# Reading a minibinder interface, swap by swap

A phenylalanine on a strand of the target offers its aromatic ring to several binder side chains at once. Around it lie other hydrophobic residues, with an aspartate on one flank and a glutamine on another. The target is a C-type lysozyme inhibitor domain-containing protein from Paracoccaceae, possibly just one domain of it.

Target sequence: MRYLLLSLLLATPALAESQRDGFTCAVLRSCDLQGTCTEGGEGFDLAFLGGGLEVAMNGDHLSPVYDGVLQTAAWESAGRIYQLRFTGDGAGLLTASPVEGSADEAALMTIHCSPE

Starting minibinder, 71 residues: QPRPGFSPEQREELERLARELAAGLSPKKRERFERFARELLENFPLLLTFEQFKDILRRRAARIAEEPEDQ

The predicted pose of the binder on its target:
Amino acid sequence: MRYLLLSLLLATPALAESQRDGFTCAVLRSCDLQGTCTEGGEGFDLAFLGGGLEVAMNGDHLSPVYDGVLQTAAWESAGRIYQLRFTGDGAGLLTASPVEGSADEAALMTIHCSPE
Amino acid sequence: QPRPGFSPEQREELERLARELAAGLSPKKRERFERFARELLENFPLLLTFEQFKDILRRRAARIAEEPEDQ
Repeated sequence: MRYLLLSLLLATPALAESQRDGFTCAVLRSCDLQGTCTEGGEGFDLAFLGGGLEVAMNGDHLSPVYDGVLQTAAWESAGRIYQLRFTGDGAGLLTASPVEGSADEAALMTIHCSPE
Repeated sequence: QPRPGFSPEQREELERLARELAAGLSPKKRERFERFARELLENFPLLLTFEQFKDILRRRAARIAEEPEDQ
């Protein structure tokens, strides 16, 4: 049957997808060092892919440095260094600071991640 | 040290659930599921709520169970 051969070909992509668990992370609040805060912001994605954590942010797909004891991930995207500390129940604290420039441009964000 | 993601009772329930789900899988699928569950619960205990961890374990076990046994 022709459908059996087609089904075999389609199974390969499905197998690859079954090994990925994705999470959507929303920025709930973002504050600068002057104490000015805004609600919301651009989010990012996390995924388990191939036994490790991956970050999708600013069109980049990254493998962060991760420490399971500290529950902390760190990565660079679009000229900023990000540090995410998981605090439980999908919540986290995310900091961003410029790779080069003034630390006064840093931001502190609360985030929430949930399964896709 | 970071806060543990689960109470002792919650951790035991997650481990029991993982064992029950793994027992329903063929040996190769069981090893893949057990590796996933161990990595998730040991390294990312703060990523999700307790109920979401249960849901992810159930979904991953179901997806693995439905894969073809040969490639």

The binder meets this site mainly through helix 2, helix 3 and the loop between them. All structures here are computed, and each effect on binding reflects a prediction model's judgment of the interface rather than a measurement. Each round starts from the best design so far.

## Round 1: Phe44Tyr

Problem: Binder loop residue Phe44 rests against target Phe48, Leu53 and Tyr66. What does adding a hydroxyl do?

Solution: Predicted affinity increases, and the swap is kept. Tyr44 has the same partners, while binder Glu67 gains a hydrogen bond to target Gln19. The ring seems to preserve the fit, though its contacts do not explain the gain.

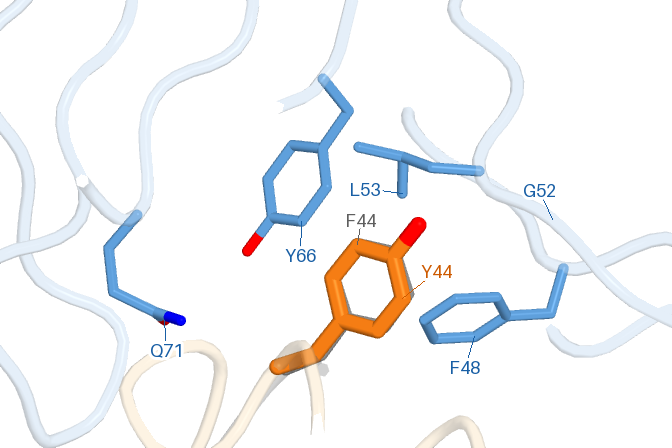
Phe44Tyr, with the old side chain gray, the new one orange, and target residues including Phe48, Leu53 and Tyr66 blue. Each close-up shows one of several predicted models, with close polar atoms joined by dashes; the discussion ignores those that don't recur across predictions.

## Round 2: Leu47Ile

Problem: Binder loop residue Leu47 touches target Phe23, Phe48 and Phe86, and shares a backbone hydrogen bond with Gly90. Can its isomer serve?

Solution: Predicted affinity decreases sharply, so leucine stays. The binder can no longer be placed reliably. Isoleucine branches closer to the backbone, which may crowd the loop.

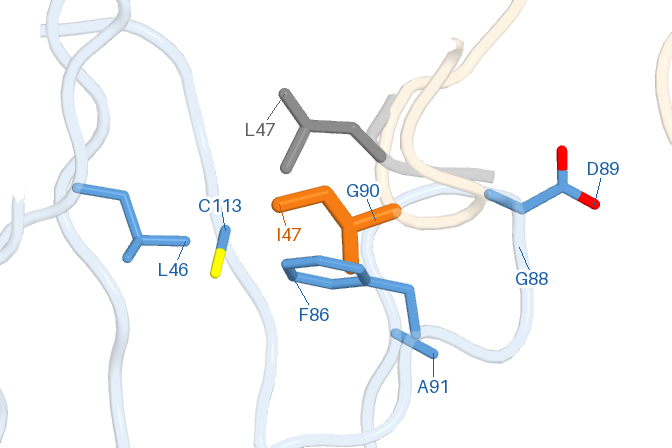
Leu47Ile near target Leu46, Phe86 and Gly90.

## Round 3: Phe36His/Leu47Gly

Problem: Binder Phe36, on helix 2, grazes target Asp21 and Phe48, while binder Leu47 sits among the target's phenylalanines. How do histidine and glycine fare?

Solution: The pair is expected to reduce affinity greatly and is dropped. No dependable binding arrangement emerges. Glycine probably leaves the hydrophobic pocket empty, but histidine may also contribute.

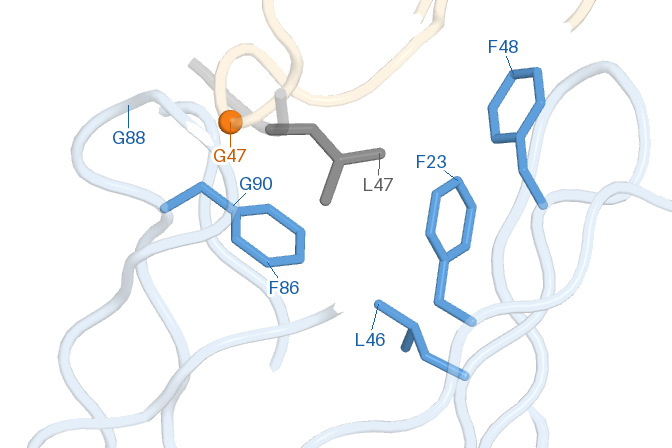
Leu47Gly among target Phe23, Phe48 and Phe86.

## Round 4: Arg3Met

Problem: Arg3, in the binder's N-terminal loop, bonds to the backbone of target Thr87 in the starting design but now has no lasting contact. Does removing its charge matter?

Solution: Predicted affinity is essentially unchanged, and arginine stays. Met3 finds no steady partner either. Binder Glu67 loses its bond to target Gln19, suggesting that this bond counts for little.

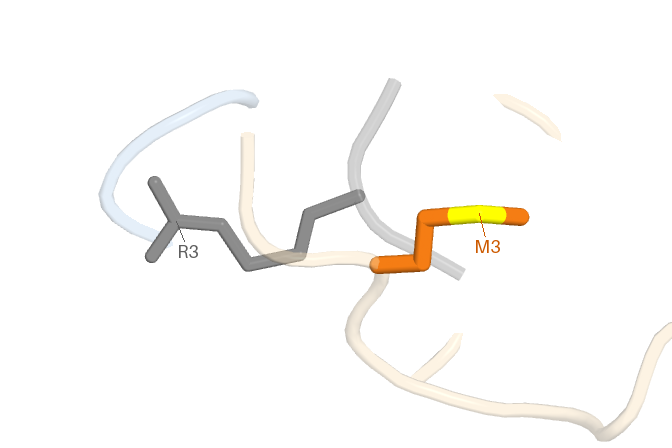
Arg3Met, with the old binder laid onto the new pose and no target residue close enough to draw.

## Round 5: Leu40Val/Leu47Met

Problem: Binder Leu40, on helix 2, leans on target Phe48, and binder Leu47 meets target Phe23, Phe48 and Phe86. What if the first shortens and the second lengthens?

Solution: Together they are expected to enhance affinity, and both carry forward. Val40 still touches Phe48. Met47 keeps leucine's contacts and also reaches target Leu46 and Leu53, while helix 2 gains contact with target Gly51. Flexible, unbranched methionine may fill the pocket better, but neither swap can be credited alone.

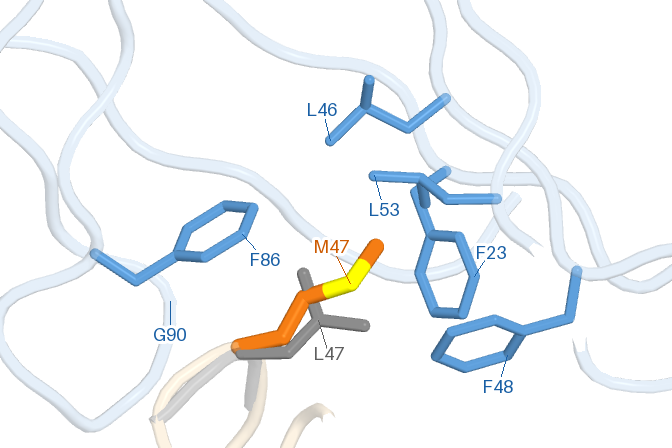
Leu47Met among target Phe23, Leu46, Phe48, Leu53 and Phe86.

## Round 6: Pro45Ser

Problem: Binder loop residue Pro45 lies against target Gln71. What follows when its rigid ring gives way to a small polar side chain?

Solution: Predicted affinity holds about level, so proline remains. Ser45 hydrogen-bonds to Gln71 through both backbone and side chain, but binder Asn43 loses its own bond there, and helix 2 loses touch with target Gly51. The gains and losses may cancel.

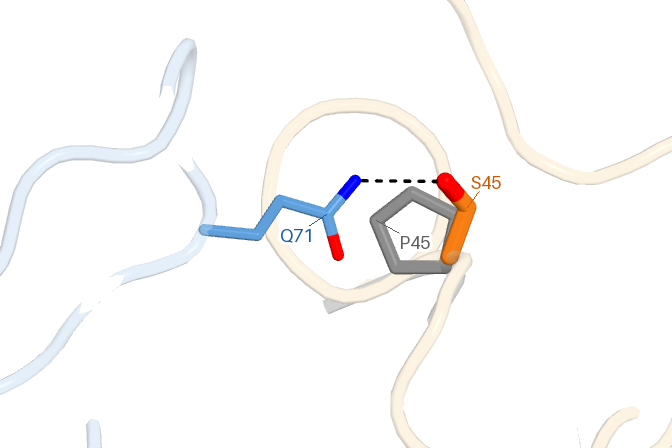
Pro45Ser beside target Gln71.

## Round 7: Arg3Met

Problem: Binder Arg3 still lacks a steady target partner. How does methionine fare with Val40 and Met47 in place?

Solution: Predicted affinity decreases, and the swap is set aside. Met3 makes no lasting contact, and binder Arg63 loses a hydrogen bond to target Gln19. Nothing local explains the decline.

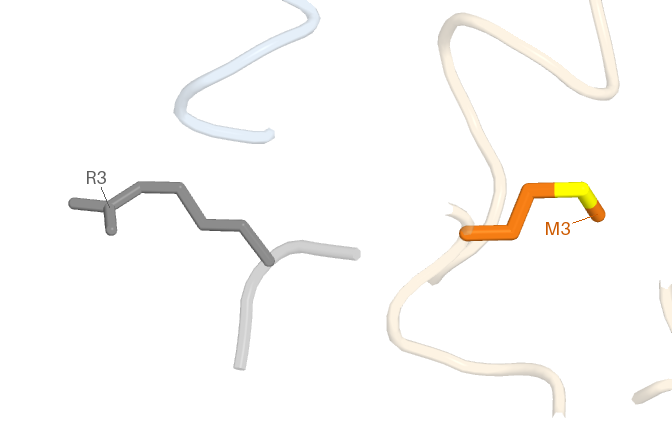
Arg3Met, with the old binder superimposed on the new pose and no target residue in drawing range.

## Round 8: Phe36Ser

Problem: On binder helix 2, Phe36 now presses against target Phe48 and Gly51. Can serine take its place?

Solution: A large decrease in affinity is predicted, so phenylalanine stays. Ser36 has no steady contact, and the binder shifts. Its Glu39 moves against target Phe48, Val40 leaves that ring, and Tyr44 leaves target Leu53. The bulk of Phe36 probably helps seat the helix.

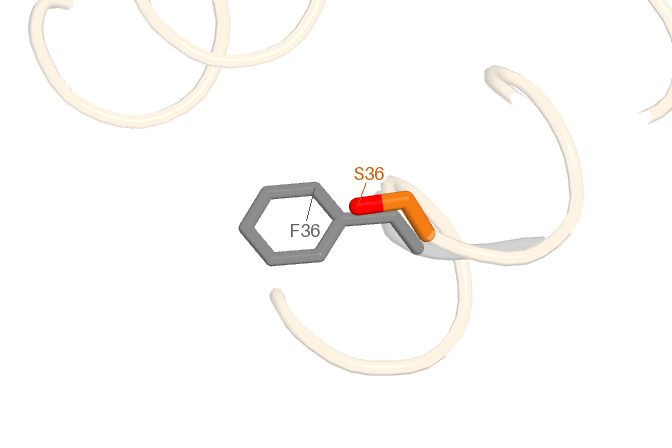
Phe36Ser, with the old binder laid onto the new pose and no target residue near enough to show.

## Round 9: Leu46Gln

Problem: The binder's Leu46, in the central loop, contacts target Gln71, Phe86, Thr87 and Gly88. Its backbone bonds to target Gln71 and Gly88 through Gly90. What does a polar side chain of similar size do?

Solution: This swap is expected to reduce affinity severely and is discarded. The modelled complex becomes uncertain. Burying an amide beside Phe86 likely costs favorable bonds to water and may disturb the backbone pairing.

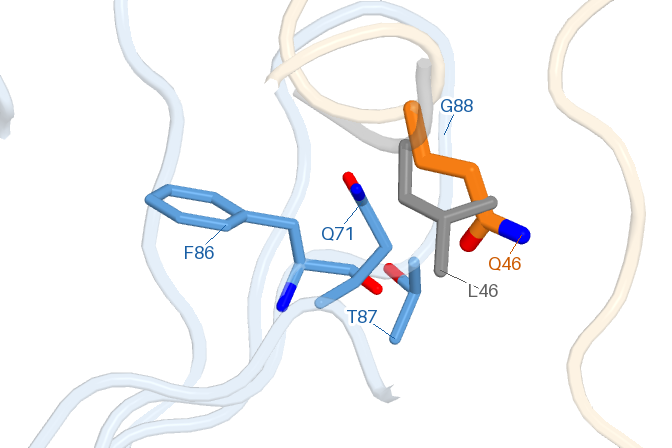
Leu46Gln beside target Gln71, Phe86, Thr87 and Gly88.

## Round 10: Arg59Asn/Arg60Met

Problem: On binder helix 3, Arg59 only brushes target Pro115 and Glu116. Its neighbor Arg60 forms a salt bridge with target Asp21 and bonds to the backbone of Gln19, Phe48 and Leu49. What if both become neutral?

Solution: Predicted affinity decreases steeply, and both arginines stay. The variant has no trustworthy placement. Losing Arg60's polar network is a plausible cause, although the swaps are not tested separately.

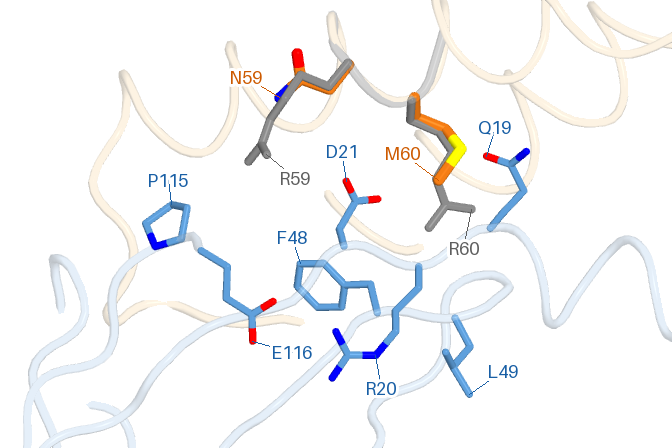
Arg59Asn/Arg60Met laid onto the earlier design's pose, near target Gln19, Asp21, Phe48 and Pro115.

## Round 11: Tyr44Arg

Problem: Binder Tyr44 lies against target Phe48, Leu53 and Tyr66, and now bonds to the Leu53 backbone. Can arginine, also large and a hydrogen-bond donor, stand in?

Solution: Arginine is expected to reduce affinity greatly, so tyrosine remains. How the variant would dock is unclear. Since phenylalanine and tyrosine both fit here, this patch appears to prefer a neutral ring to a flexible, charged chain.

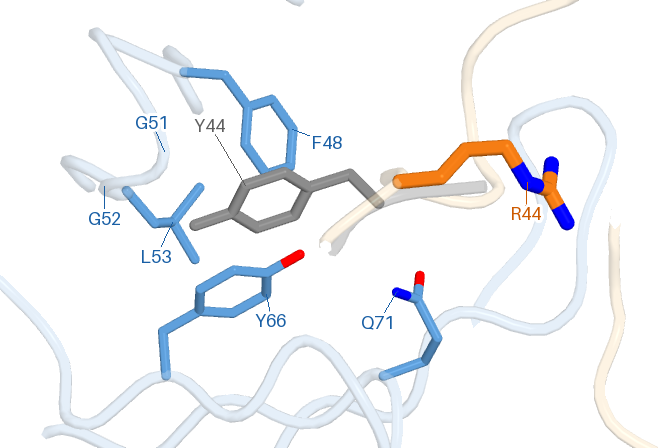
Tyr44Arg near target Phe48, Leu53 and Tyr66.

## Round 12: Arg32Glu/Leu48Ile

Problem: Binder Arg32, on helix 2, skims target Gln19, and binder loop residue Leu48 touches target Phe23 and Pro115. What comes of reversing a charge and moving a branch?

Solution: Predicted affinity decreases by a wide margin, and neither swap is kept. No reliable complex results. Glutamate might be repelled near target Asp21, or isoleucine might crowd the loop; the pair cannot distinguish these ideas.

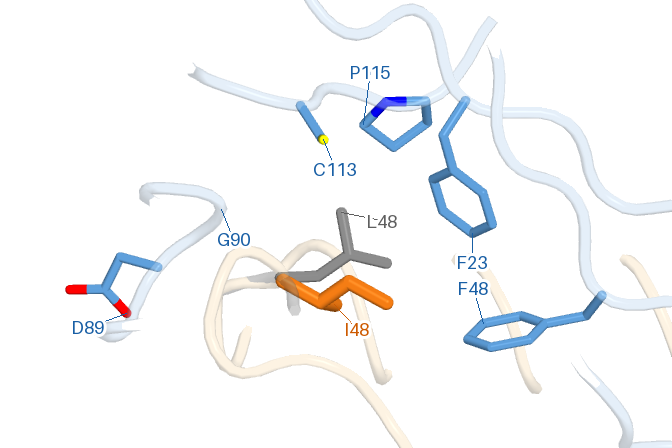
Leu48Ile laid onto the earlier design's pose, near target Phe23 and Pro115.

## Round 13: Arg63Asp

Problem: Arg63, on binder helix 3, forms a salt bridge with target Asp21 and bonds to Gln19 and the Arg20 backbone. How does aspartate do here?

Solution: Predicted affinity decreases drastically, so arginine stays. The binder's position is left unresolved. A short, negative side chain probably cannot reach the same partners and would repel Asp21.

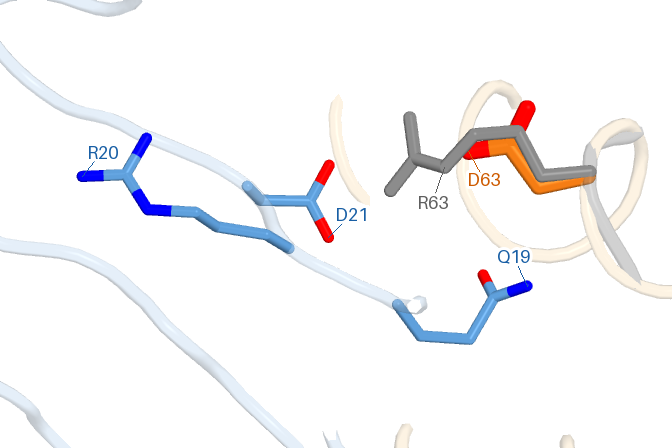
Arg63Asp laid onto the earlier design's pose, beside target Gln19, Arg20 and Asp21.

## Round 14: Val40Thr

Problem: Binder Val40 touches target Phe48 from helix 2. Threonine has nearly the same shape, with a hydroxyl in place of a methyl. Does the difference register?

Solution: The swap is expected to reduce affinity sharply and is dropped. Thr40 still touches Phe48, but other contacts vanish, including that of binder Leu48 with target Pro115. Leucine and valine are both accommodated, so polarity against the ring is the likely cost.

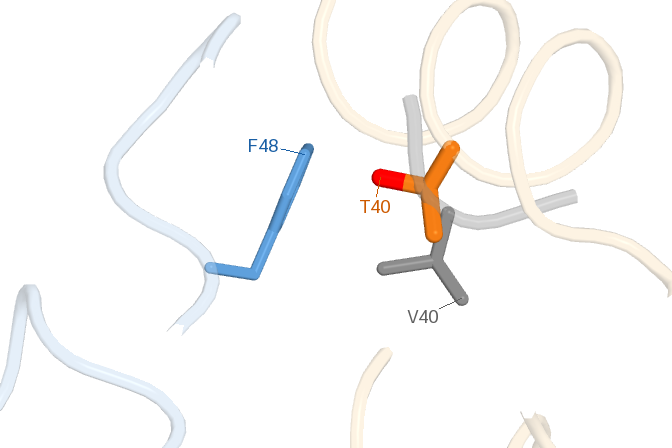
Val40Thr against target Phe48.

## Round 15: Pro45Ser/Ile56Leu

Problem: Binder Pro45 rests on target Gln71, and binder Ile56, on helix 3, contacts target Asp21 and Phe23. What do serine and leucine do together?

Solution: Predicted affinity increases, and both join the best design so far. Ser45 again bonds to Gln71, while Leu56 keeps Asp21 and trades Phe23 for target Phe48. Serine alone is neutral on the same background in round 6, so the gain probably comes from leucine's repacking, alone or in concert with serine.

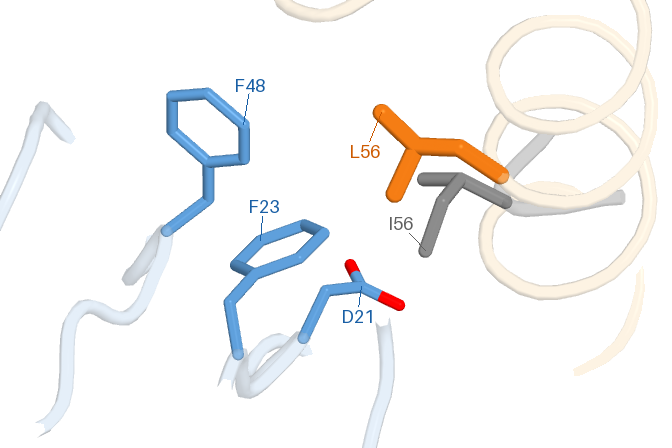
Ile56Leu among target Asp21, Phe23 and Phe48.

## Round 16: Arg3Met

Problem: Binder Arg3 remains without a lasting target contact. What does methionine do alongside Ser45 and Leu56?

Solution: Here it is expected to enhance affinity, and it is kept. Met3 has no steady partner, so the contacts offer no explanation. A swap that is neutral, unfavorable and favorable on different backgrounds supports no general rule.

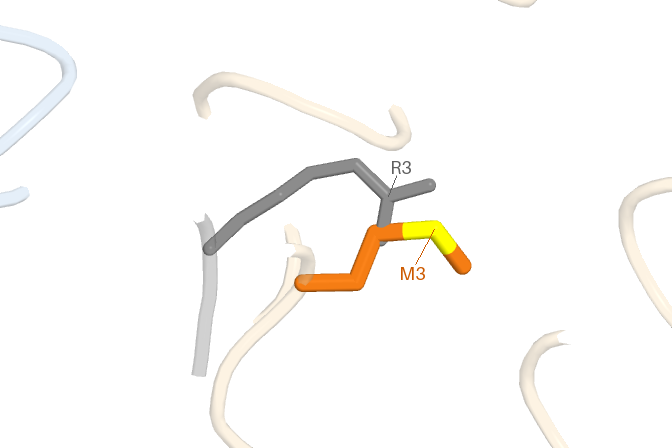
Arg3Met, with no target residue close enough to draw.

## Round 17: Ser45His

Problem: Binder Ser45 bonds to target Gln71 through its backbone and hydroxyl. How does a larger polar side chain compare?

Solution: Predicted affinity decreases, and serine stays. His45 keeps the backbone bond and leans on Gln71, but the side-chain bond is gone. Proline also lacks that bond yet matches serine in round 6, so histidine's bulk may be part of the cost.

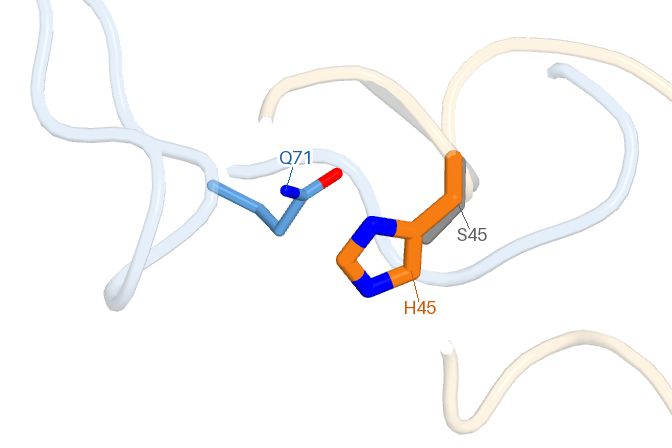
Ser45His beside target Gln71.

## The resulting design

The best design overall comes from round 16 and carries Arg3Met/Leu40Val/Phe44Tyr/Pro45Ser/Leu47Met/Ile56Leu. Its predicted affinity is far above that of the start, and its interface is modelled with confidence.

Final sequence: QPMPGFSPEQREELERLARELAAGLSPKKRERFERFAREVLENYSLMLTFEQFKDLLRRRAARIAEEPEDQ

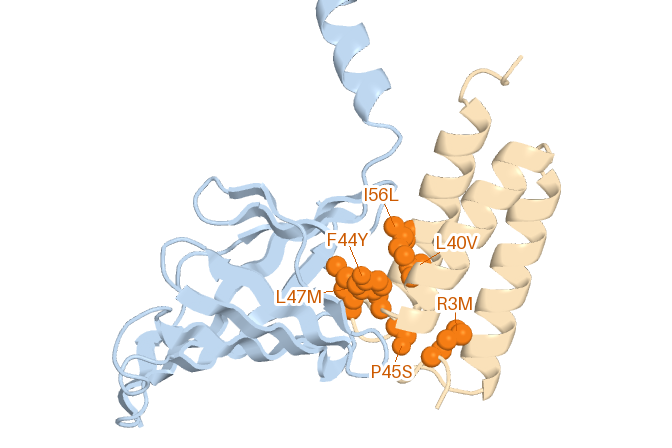
The whole final complex, with the target pale blue, the binder pale orange, and side chains that differ from the start as orange spheres.

## What this target wants

The predictions favor a hydrophobic binder loop whose backbone pairs with target Gly88 through Gly90. In that loop, position 44 suits an aromatic ring, preferably tyrosine, and position 45 suits serine or proline beside target Gln71. Leucine fits at 46 and 48, and methionine or leucine at 47 reaches among the target's phenylalanines.

The favored helices surround target Phe48 with nonpolar side chains: binder Phe36, Val40 and Leu56. Helix 3 also presents positive charge to target Asp21, which in the final model forms salt bridges with binder Arg59, Arg60 and Arg63. Of these arginines, only Arg63 is tested alone.

The predictions disfavor serine at binder position 36, polar replacements at 40 and 46, arginine at 44, histidine at 45, branching near the backbone at 47, and negative charge at 63. Even a look-alike side chain can carry a large predicted cost when it moves a branch or adds a hydroxyl within this hydrophobic site.